The surface covered by the nanobody in this study is a largely nonpolar patch on a DUF4377 domain-containing protein from Bacteroides. It is formed by strands bearing phenylalanine, methionine and proline side chains, together with a short glycine-threonine turn and a proline-rich loop. All structures and effects on binding described here are computational estimates, and none has been tested by experiment.

The target sequence is: MFFLVVAMLLCRGVAYAYSPSANDPISKSGGIEQDIPPPHIPPPPLPSQIFLHVGEISETPYPMIGAMVWECDNPPVGIEQEESYIFGTMIILRIKGVAAGRYQVDMKWYNPLNPGQPPLGRQTIEVIVQPWP

The starting nanobody sequence is: QVQLQESGGGSVQAGGSLKLSCAASGRIESIYEFGWFRQAPGQDREFVATINWYGSTDYADSVKGRFTISRDNAKNTGYLQMNSLKPEDTAVYYCAATVIDEDEPSYFSIYWGQGTQVTVSS

In silico complex, binder last:
């Protein structure tokens, strides 16, 4: 599932869609990016909390930055990551609540083309899965 | 919260035209991209077109040259002009938008419309 999203991004020739804020020093420099290492761009933030009913899928867009993706890192039983898709220049993170509960879900931001390297960022999100009334 | 309202769907004979609208309302800081998707009975939802806030567009091959996506940023409204319609264009058309909400300005959210039926008879 995750593999198909990565393959689609690679096959489409992922556009470099980084769009820093107007105050980002890199965006204001006007300099040549030759021989500059990839900027230390922080991971695009995710919501700190996600609310779902059992069986629902949360969808969170985040901007494409190279090949980097958000992925659940060893999610708890009761949370599943569904296959992501592309919407324009955004990747849509999809998280399914399988069982009612409150979960702390560790997210890693990493390059799936170099899976042995440590993630470049992390965020823990709280996913609250409610039963249907 | 943000709501998307589609309008402009309906029935038309092959070769005809329709223009869909997608009006966004609510607590919107900005709308980054509008998109149109469609789903015919028994098929997966398929991408139709996107437009970003700079006006850059992308289209599915099946509609390129016949459909034109546009947006009016002052009205928070996206449009899909559909020309030279064919029976295979029959589907429920969904608008979607990636948005920065006023209440949650640090990340993006995605919203979907309820869908509008487009029927093209031969």
């Amino acid at each position: 599932m995750f593999f198909l999203v990565v393959a689609m991004l690679l096959c489409r020739g992922v556009a470099y869609a980084y769009s820093p804020s107007a105050n980002d020093p890199i965006s204001k420099s006007g300099g040549i990016e030759q021989d500059i290492p990839p900027p230390h761009i922080p991971p695009p933030p995710l919501p700190s909390q996600i609310f779902l009913h059992v069986g629902e899928i949360s969808e969170t867009p985040y901007p494409m930055i190279g090949a980097m993706v958000w992925e659940c890192d060893n999610p708890p039983v009761g949370i599943e990551q569904e296959e992501s898709y592309i919407f324009g220049t955004m990747i849509i993170l999809r998280i399914k609540g399988v069982a009612a509960g409150r979960y702390q879900v560790d997210m890693k931001w990493y390059n799936p083309l170099n899976p042995g390297q440590p993630p470049l960022g992390r965020q823990t999100i709280e996913v609250i899965v409610q039963p249907w009334p | 919260q943000v709501q998307l309202q589609e309008s402009g769907g309906g029935s038309v004979q092959a070769g005809g035209s329709l223009k869909l609208s997608c009006a966004a309302s609510g607590r919107i800081e900005s709308i980054y991209e509008f998109g149109w998707f469609r789903q015919a009975p028994g098929q997966d939802r398929e991408f139709v077109a996107t437009i970003n806030w700079y006006g850059s567009t992308d289209y599915a091959d099946s509609v390129k040259g016949r459909f034109t996506i546009s947006r009016d940023n002052a009205k928070n409204t996206g449009y899909l002009q559909m020309n030279s319609l064919k029976p295979e264009d029959t589907a429920v058309y969904y608008c979607a938008a990636t948005v920065i909400d006023e209440d949650e300005p640090s990340y993006f959210s995605i919203y979907w419309g309820q869908g509008t039926q487009v029927t093209v008879s031969s």

Residues are numbered sequentially along each chain, without an antibody numbering scheme. Substitutions are always in the nanobody, and each mutant is compared with the template, the best design up to that point. Initially, CDR3 lies across the target's strands and reaches its proline-rich loop, while CDR1 meets the turn. At the margins, nanobody Asp58 forms a salt bridge with target Arg12, and framework Trp112 hydrogen-bonds to target Glu59.

Thr98Val alters a CDR3 residue that rests against target Pro61 and Phe87. Predicted binding is essentially unchanged, and the starting design remains the template. Valine, which has a methyl group in place of threonine's hydroxyl, keeps both contacts and adds target Met90, while nanobody Glu33 now touches Phe87. The nonpolar site accommodates the change, but the extra contacts bring no evident advantage.

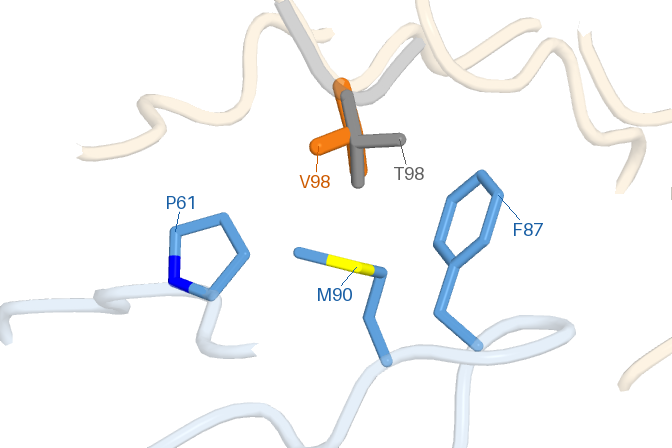
Thr98Val beside target Pro61, Phe87 and Met90, with the old side chain in gray, the new one in orange and target residues in blue. Here and below, any dashes link polar atoms that lie close in one sampled model; the text goes by what most predictions agree on, which may be fewer bonds.

Asp58Glu + Tyr107Asp + Phe108Gly changes the CDR2 partner of target Arg12 and two CDR3 aromatics: Tyr107 lies on target Leu46 and Pro47, and Phe108 on Pro61, Pro63 and Met90. The mutant scores far below the template and has no reliably modeled binding mode. Losing two rings from nonpolar surfaces is a plausible cause, although the lengthened acid may also contribute.

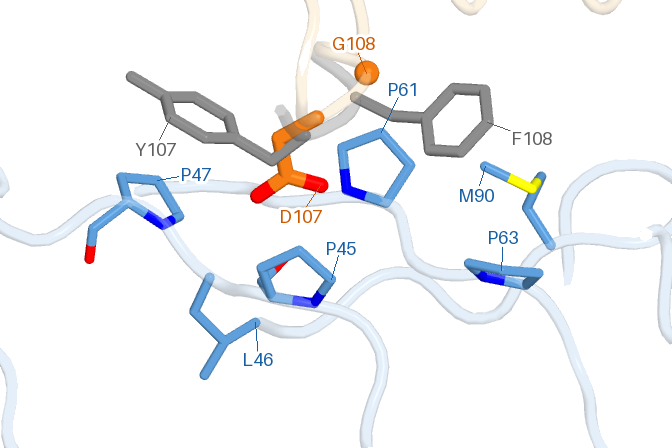
Phe108Gly and Tyr107Asp with target Leu46, Pro47, Pro61, Pro63 and Met90.

In Ala96Met + Ser109Leu, both CDR3 side chains grow. Ala96 sits against target Phe87, and Ser109 only grazes Pro61. Predicted affinity is much lower, and the placement of the nanobody becomes uncertain. Added hydrophobic bulk helps only where there is room for it, and methionine may crowd the Phe87 ring.

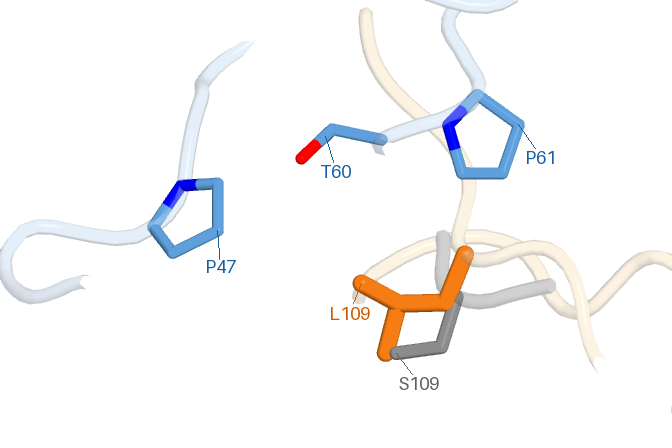
Ser109Leu near target Pro47, Thr60 and Pro61.

Tyr107Arg + Phe108Asn + Ser109Arg rewrites the CDR3 segment running from the target's Leu46 and Pro47 to its Pro61, Pro63 and Met90. This mutant ranks far lower, with no dependable complex to inspect. Charged and amide groups are costly to remove from water, and these nonpolar target side chains probably offer little compensation.

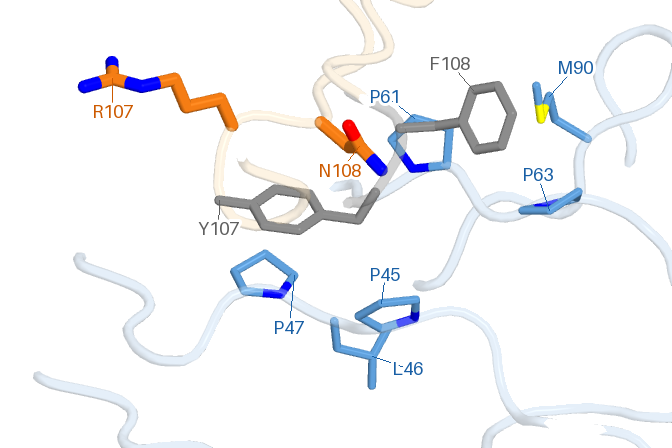
Phe108Asn and Tyr107Arg with target Leu46, Pro47, Pro61, Pro63 and Met90.

Ala96Asp + Tyr107Glu puts acids in place of the residues touching target Phe87 and the Leu46-Pro47 pair, respectively. Predicted binding is greatly reduced, and the new contacts cannot be assigned. Either carboxylate would face hydrocarbon in the original arrangement, so either could be responsible.

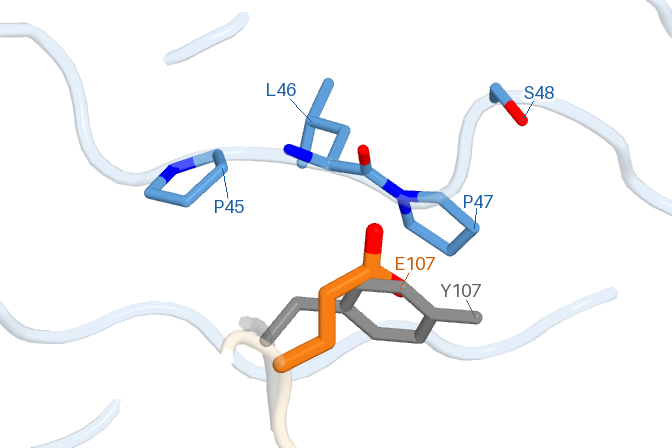
Tyr107Glu beside target Pro45, Leu46, Pro47 and Ser48.

Phe34Pro + Gly35Ser concerns two CDR1 residues that make only marginal contact with target Phe87. The pair scores well below the template, leaving the binding orientation unresolved. Such light contacts hardly explain the loss. It may arise within the nanobody, since proline restricts the backbone and removes an amide hydrogen, while serine needs more space than glycine.

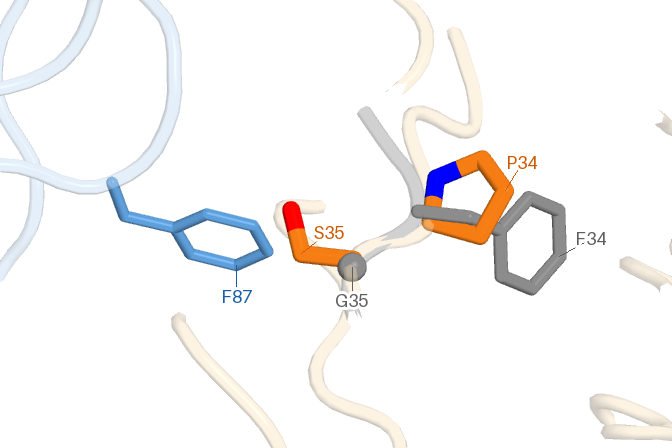
Gly35Ser and Phe34Pro near target Phe87.

Ala96Phe + Ser106Ala + Ile110Val spans CDR3. Ala96 meets target Phe87, Ser106 brushes Pro45, and Ile110 contacts Glu59, Pro61, Phe87 and Ile92. The mutant ranks much lower and yields no trustworthy structure of the complex. A ring at position 96 may be too large, and valine may underfill the space at 110. Methionine, aspartate and phenylalanine at 96 have now all accompanied large losses, though never as single substitutions.

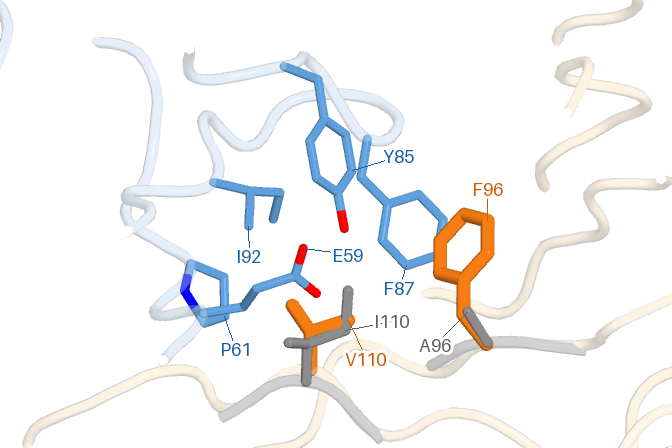
Ile110Val and Ala96Phe among target Glu59, Pro61, Tyr85, Phe87 and Ile92.

Phe34Ile changes only the CDR1 phenylalanine at the fringe of target Phe87. Predicted binding is improved, and this mutant becomes the template. Isoleucine touches Phe87 just as lightly, so the contacts do not account for the gain. A β-branched residue may better support the local backbone, which would also fit the earlier loss with proline and its neighboring serine.

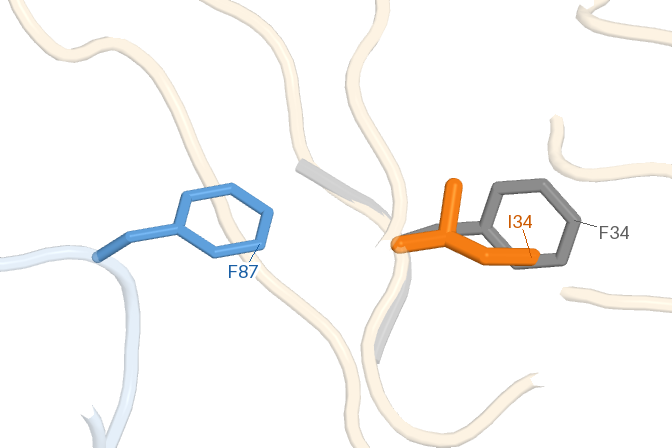
Phe34Ile near target Phe87.

Glu33Ser + Pro105Ile is made on this Ile34 background. Glu33 of CDR1 lies against target Gly88 and Thr89 and hydrogen-bonds to both the backbone and the side chain of Thr89, while Pro105 of CDR3 rests on target Pro45. Predicted affinity is far lower, with no well-defined docking position. Serine is probably too short to reproduce the hydrogen bonds, and removing proline may loosen CDR3.

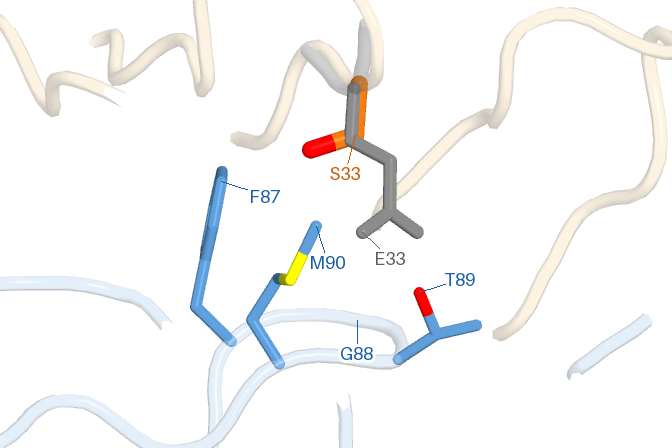
Glu33Ser beside target Phe87, Gly88, Thr89 and Met90.

Ser30Gly + Tyr107Ile + Phe108Leu combines a CDR1 position lacking any persistent target contact with the two aromatics that cover the target's Leu46 and Pro47 and its Pro61, Pro63 and Met90. The mutant scores far below the template and cannot be placed with confidence. Both CDR3 replacements are nonpolar, so hydrophobicity alone seems insufficient. Side-chain shape at either position, or added flexibility from glycine, could matter.

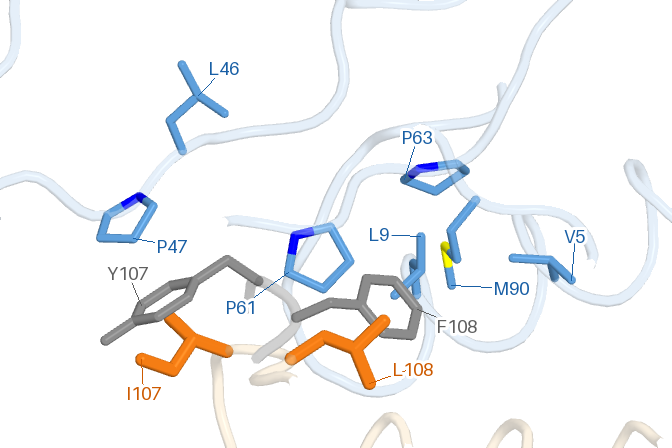
Phe108Leu and Tyr107Ile with target Leu46, Pro47, Pro61, Pro63 and Met90.

Glu33Tyr + Tyr54Leu + Ser109Asp replaces the hydrogen-bonding partner of target Thr89, a CDR2 tyrosine with no regular contact, and the serine bordering target Pro61. Predicted binding is sharply reduced, and no convincing arrangement emerges. Tyrosine can form hydrogen bonds, but its reach and geometry differ from those of glutamate. The new charge near Pro61 is another possible liability.

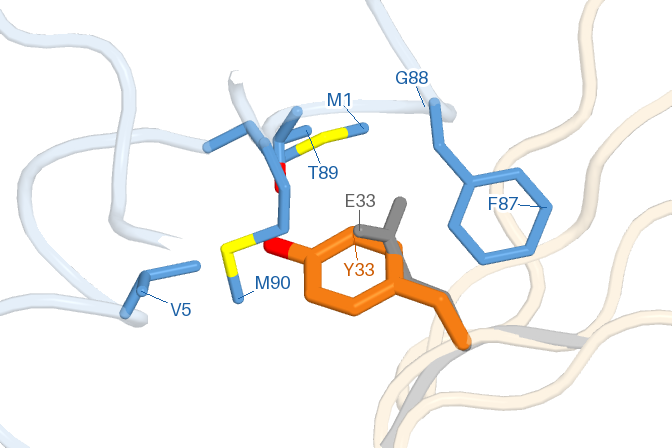
Glu33Tyr beside target Phe87, Gly88, Thr89 and Met90.

With Thr50Val + Tyr107Asp, the positions involved are a CDR2 threonine against target Phe87 and Gly88 and the tyrosine on target Leu46 and Pro47. The result ranks far lower, and its interface is undetermined. Since valine nearly preserves the shape of threonine, the exchange of a ring for a short acid is the likelier cause, though the two effects are not separated.

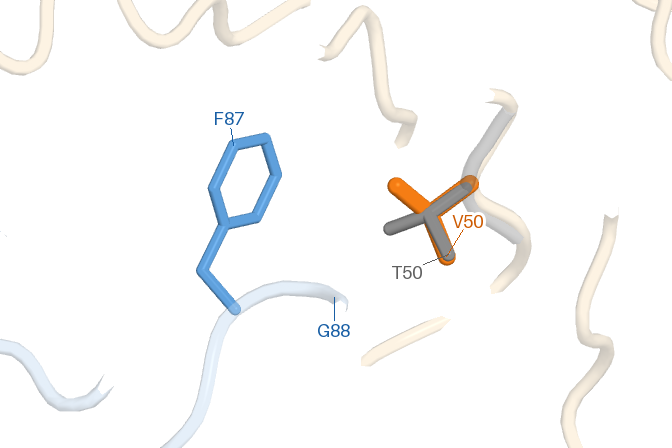
Thr50Val next to target Phe87 and Gly88.

Glu33Phe + Tyr107Val acts on two separate contacts, one at the target's Gly88-Thr89 turn and one at its Leu46 and Pro47. Here predicted affinity is much lower, and the model offers no credible complex. Phenylalanine has no side-chain group to hydrogen-bond with Thr89, and valine presumably covers less of the loop than tyrosine does.

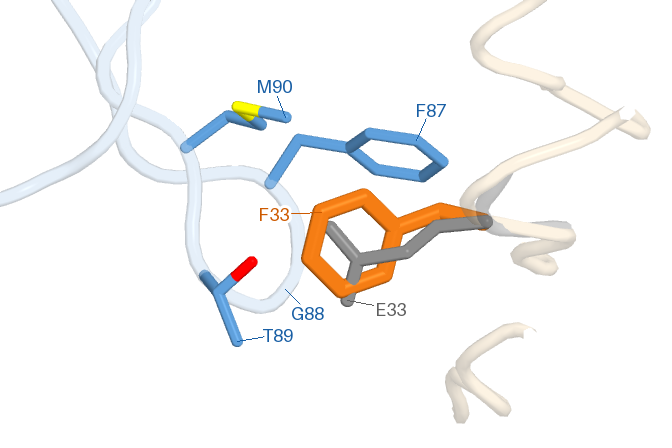
Glu33Phe with target Phe87, Gly88, Thr89 and Met90.

Trp53Met + Pro105Leu + Ile110Trp involves a CDR2 tryptophan without a consistent target contact, the proline on target Pro45, and the isoleucine among target Glu59, Pro61 and Phe87. It scores far below the template, with the orientation again in doubt. An indole may not fit at position 110, although altered loop conformations from the other substitutions could also explain the result.

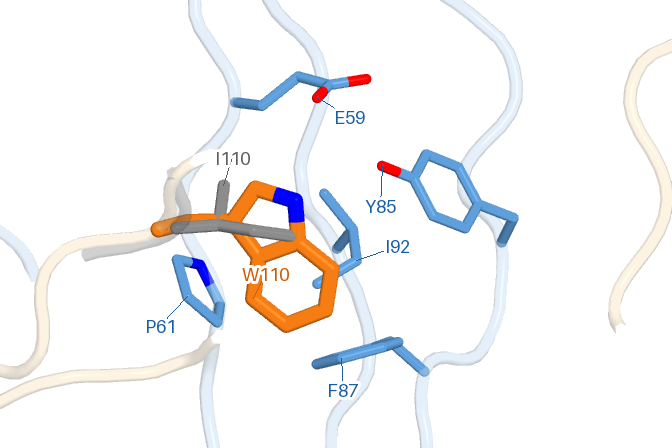
Ile110Trp among target Glu59, Pro61, Tyr85, Phe87 and Ile92.

Glu33Leu changes just the residue that lies along target Gly88 and hydrogen-bonds to Thr89. Predicted binding is strongly reduced, and no reliable binding mode remains. This single substitution isolates the importance of position 33. Leucine has comparable bulk but no polar tip, so the loss of the hydrogen bonds is the likely reason. The serine, tyrosine and phenylalanine mutants are consistent with a need for both the reach and the carboxylate of glutamate.

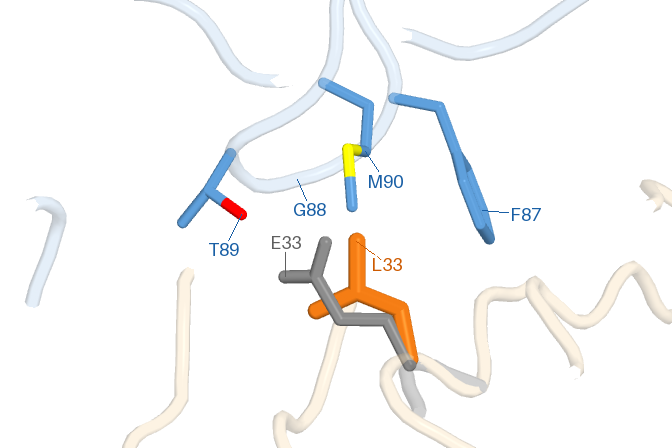
Glu33Leu beside target Phe87, Gly88, Thr89 and Met90.

Tyr54Asp + Phe108Leu pairs the CDR2 tyrosine that has no stable contact with the phenylalanine on target Pro61, Pro63 and Met90. The mutant ranks higher, and both substitutions enter the template. The nanobody shifts on the target: Leu108 keeps Pro61 and Met90, gives up Pro63 and gains Ala17, while Asp54 skims target Ser29. Leucine may allow a better seating, but neither substitution can be credited alone. Its acceptance here suggests that the loss with Ser30Gly + Tyr107Ile + Phe108Leu owed more to the other two changes.

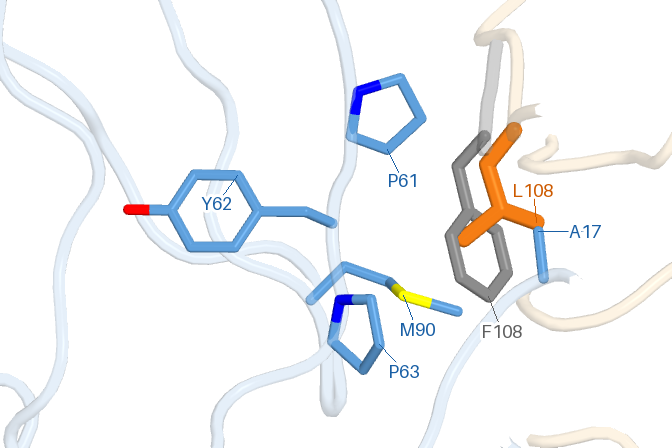
Phe108Leu with target Ala17, Pro61, Tyr62, Pro63 and Met90.

Thr50Ala + Asp54Tyr + Thr98Val shortens the residue against target Phe87 and Gly88, restores tyrosine where aspartate skims target Ser29, and replaces a threonine that now touches target Pro61, Phe87 and Met90. Predicted affinity is higher, and all three are retained. The nanobody shifts again. Ala50 contacts only Phe87, Val98 keeps the same three partners, and Tyr54 has no lasting contact. In the framework, Phe37 gains target Tyr85 and Phe47 gains target Phe87, while Glu33 loses a contact with target Met90. Removing two hydroxyls and some bulk may let the nanobody close more snugly around Phe87. Thr98Val alone was neutral in the starting design, so any benefit from it would depend on context.

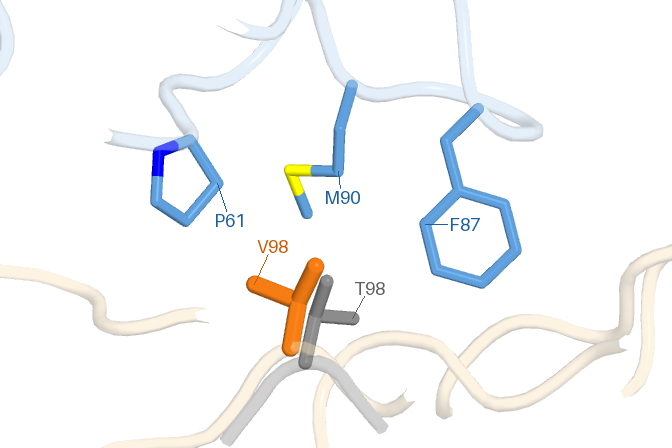
Thr98Val with target Pro61, Phe87 and Met90.

This mutant is the best design overall. It differs from the start by Phe34Ile + Thr50Ala + Thr98Val + Phe108Leu, scores far above it, and has a confidently predicted interface. In that model, nanobody Tyr32 and Trp53 also lie against the target's proline-rich stretch around Pro37 and Pro38.

Its sequence is: QVQLQESGGGSVQAGGSLKLSCAASGRIESIYEIGWFRQAPGQDREFVAAINWYGSTDYADSVKGRFTISRDNAKNTGYLQMNSLKPEDTAVYYCAAVVIDEDEPSYLSIYWGQGTQVTVSS

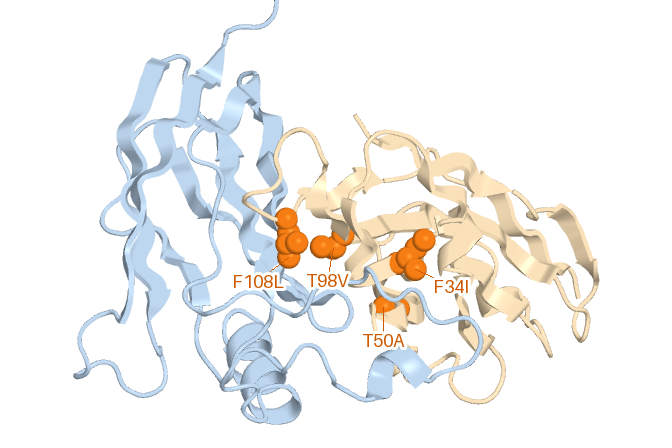
The whole final complex, with the target in pale blue, the nanobody in pale orange and side chains that differ from the start as orange spheres.

Taken together, the predictions favor a close nonpolar enclosure of target Phe87, with a polar anchor beside it. Nanobody Phe37, Phe47, Ala50, Ala96, Val98 and Ile110 form the enclosure, and Leu108 extends it over target Pro61 and Met90. Small side chains appear to suit positions 50 and 96, and medium aliphatic ones suit 98, 108 and 110. Isoleucine is preferred to phenylalanine at 34, despite little direct contact. The anchor is Glu33, hydrogen-bonded to target Thr89, and it is the most clearly supported requirement. Tyr107 is best kept on target Leu46 and Pro47, since every mutant lacking it ranks far lower, although each also carries other changes. The Asp58 salt bridge to target Arg12 and the Trp112 hydrogen bond to target Glu59 persist, but their contributions are not isolated. The predictions argue against replacing Glu33 and, less directly, against adding bulk at 96 or 110, disturbing Pro105 or the backbone at 34 and 35, and placing charge against the target's nonpolar surfaces.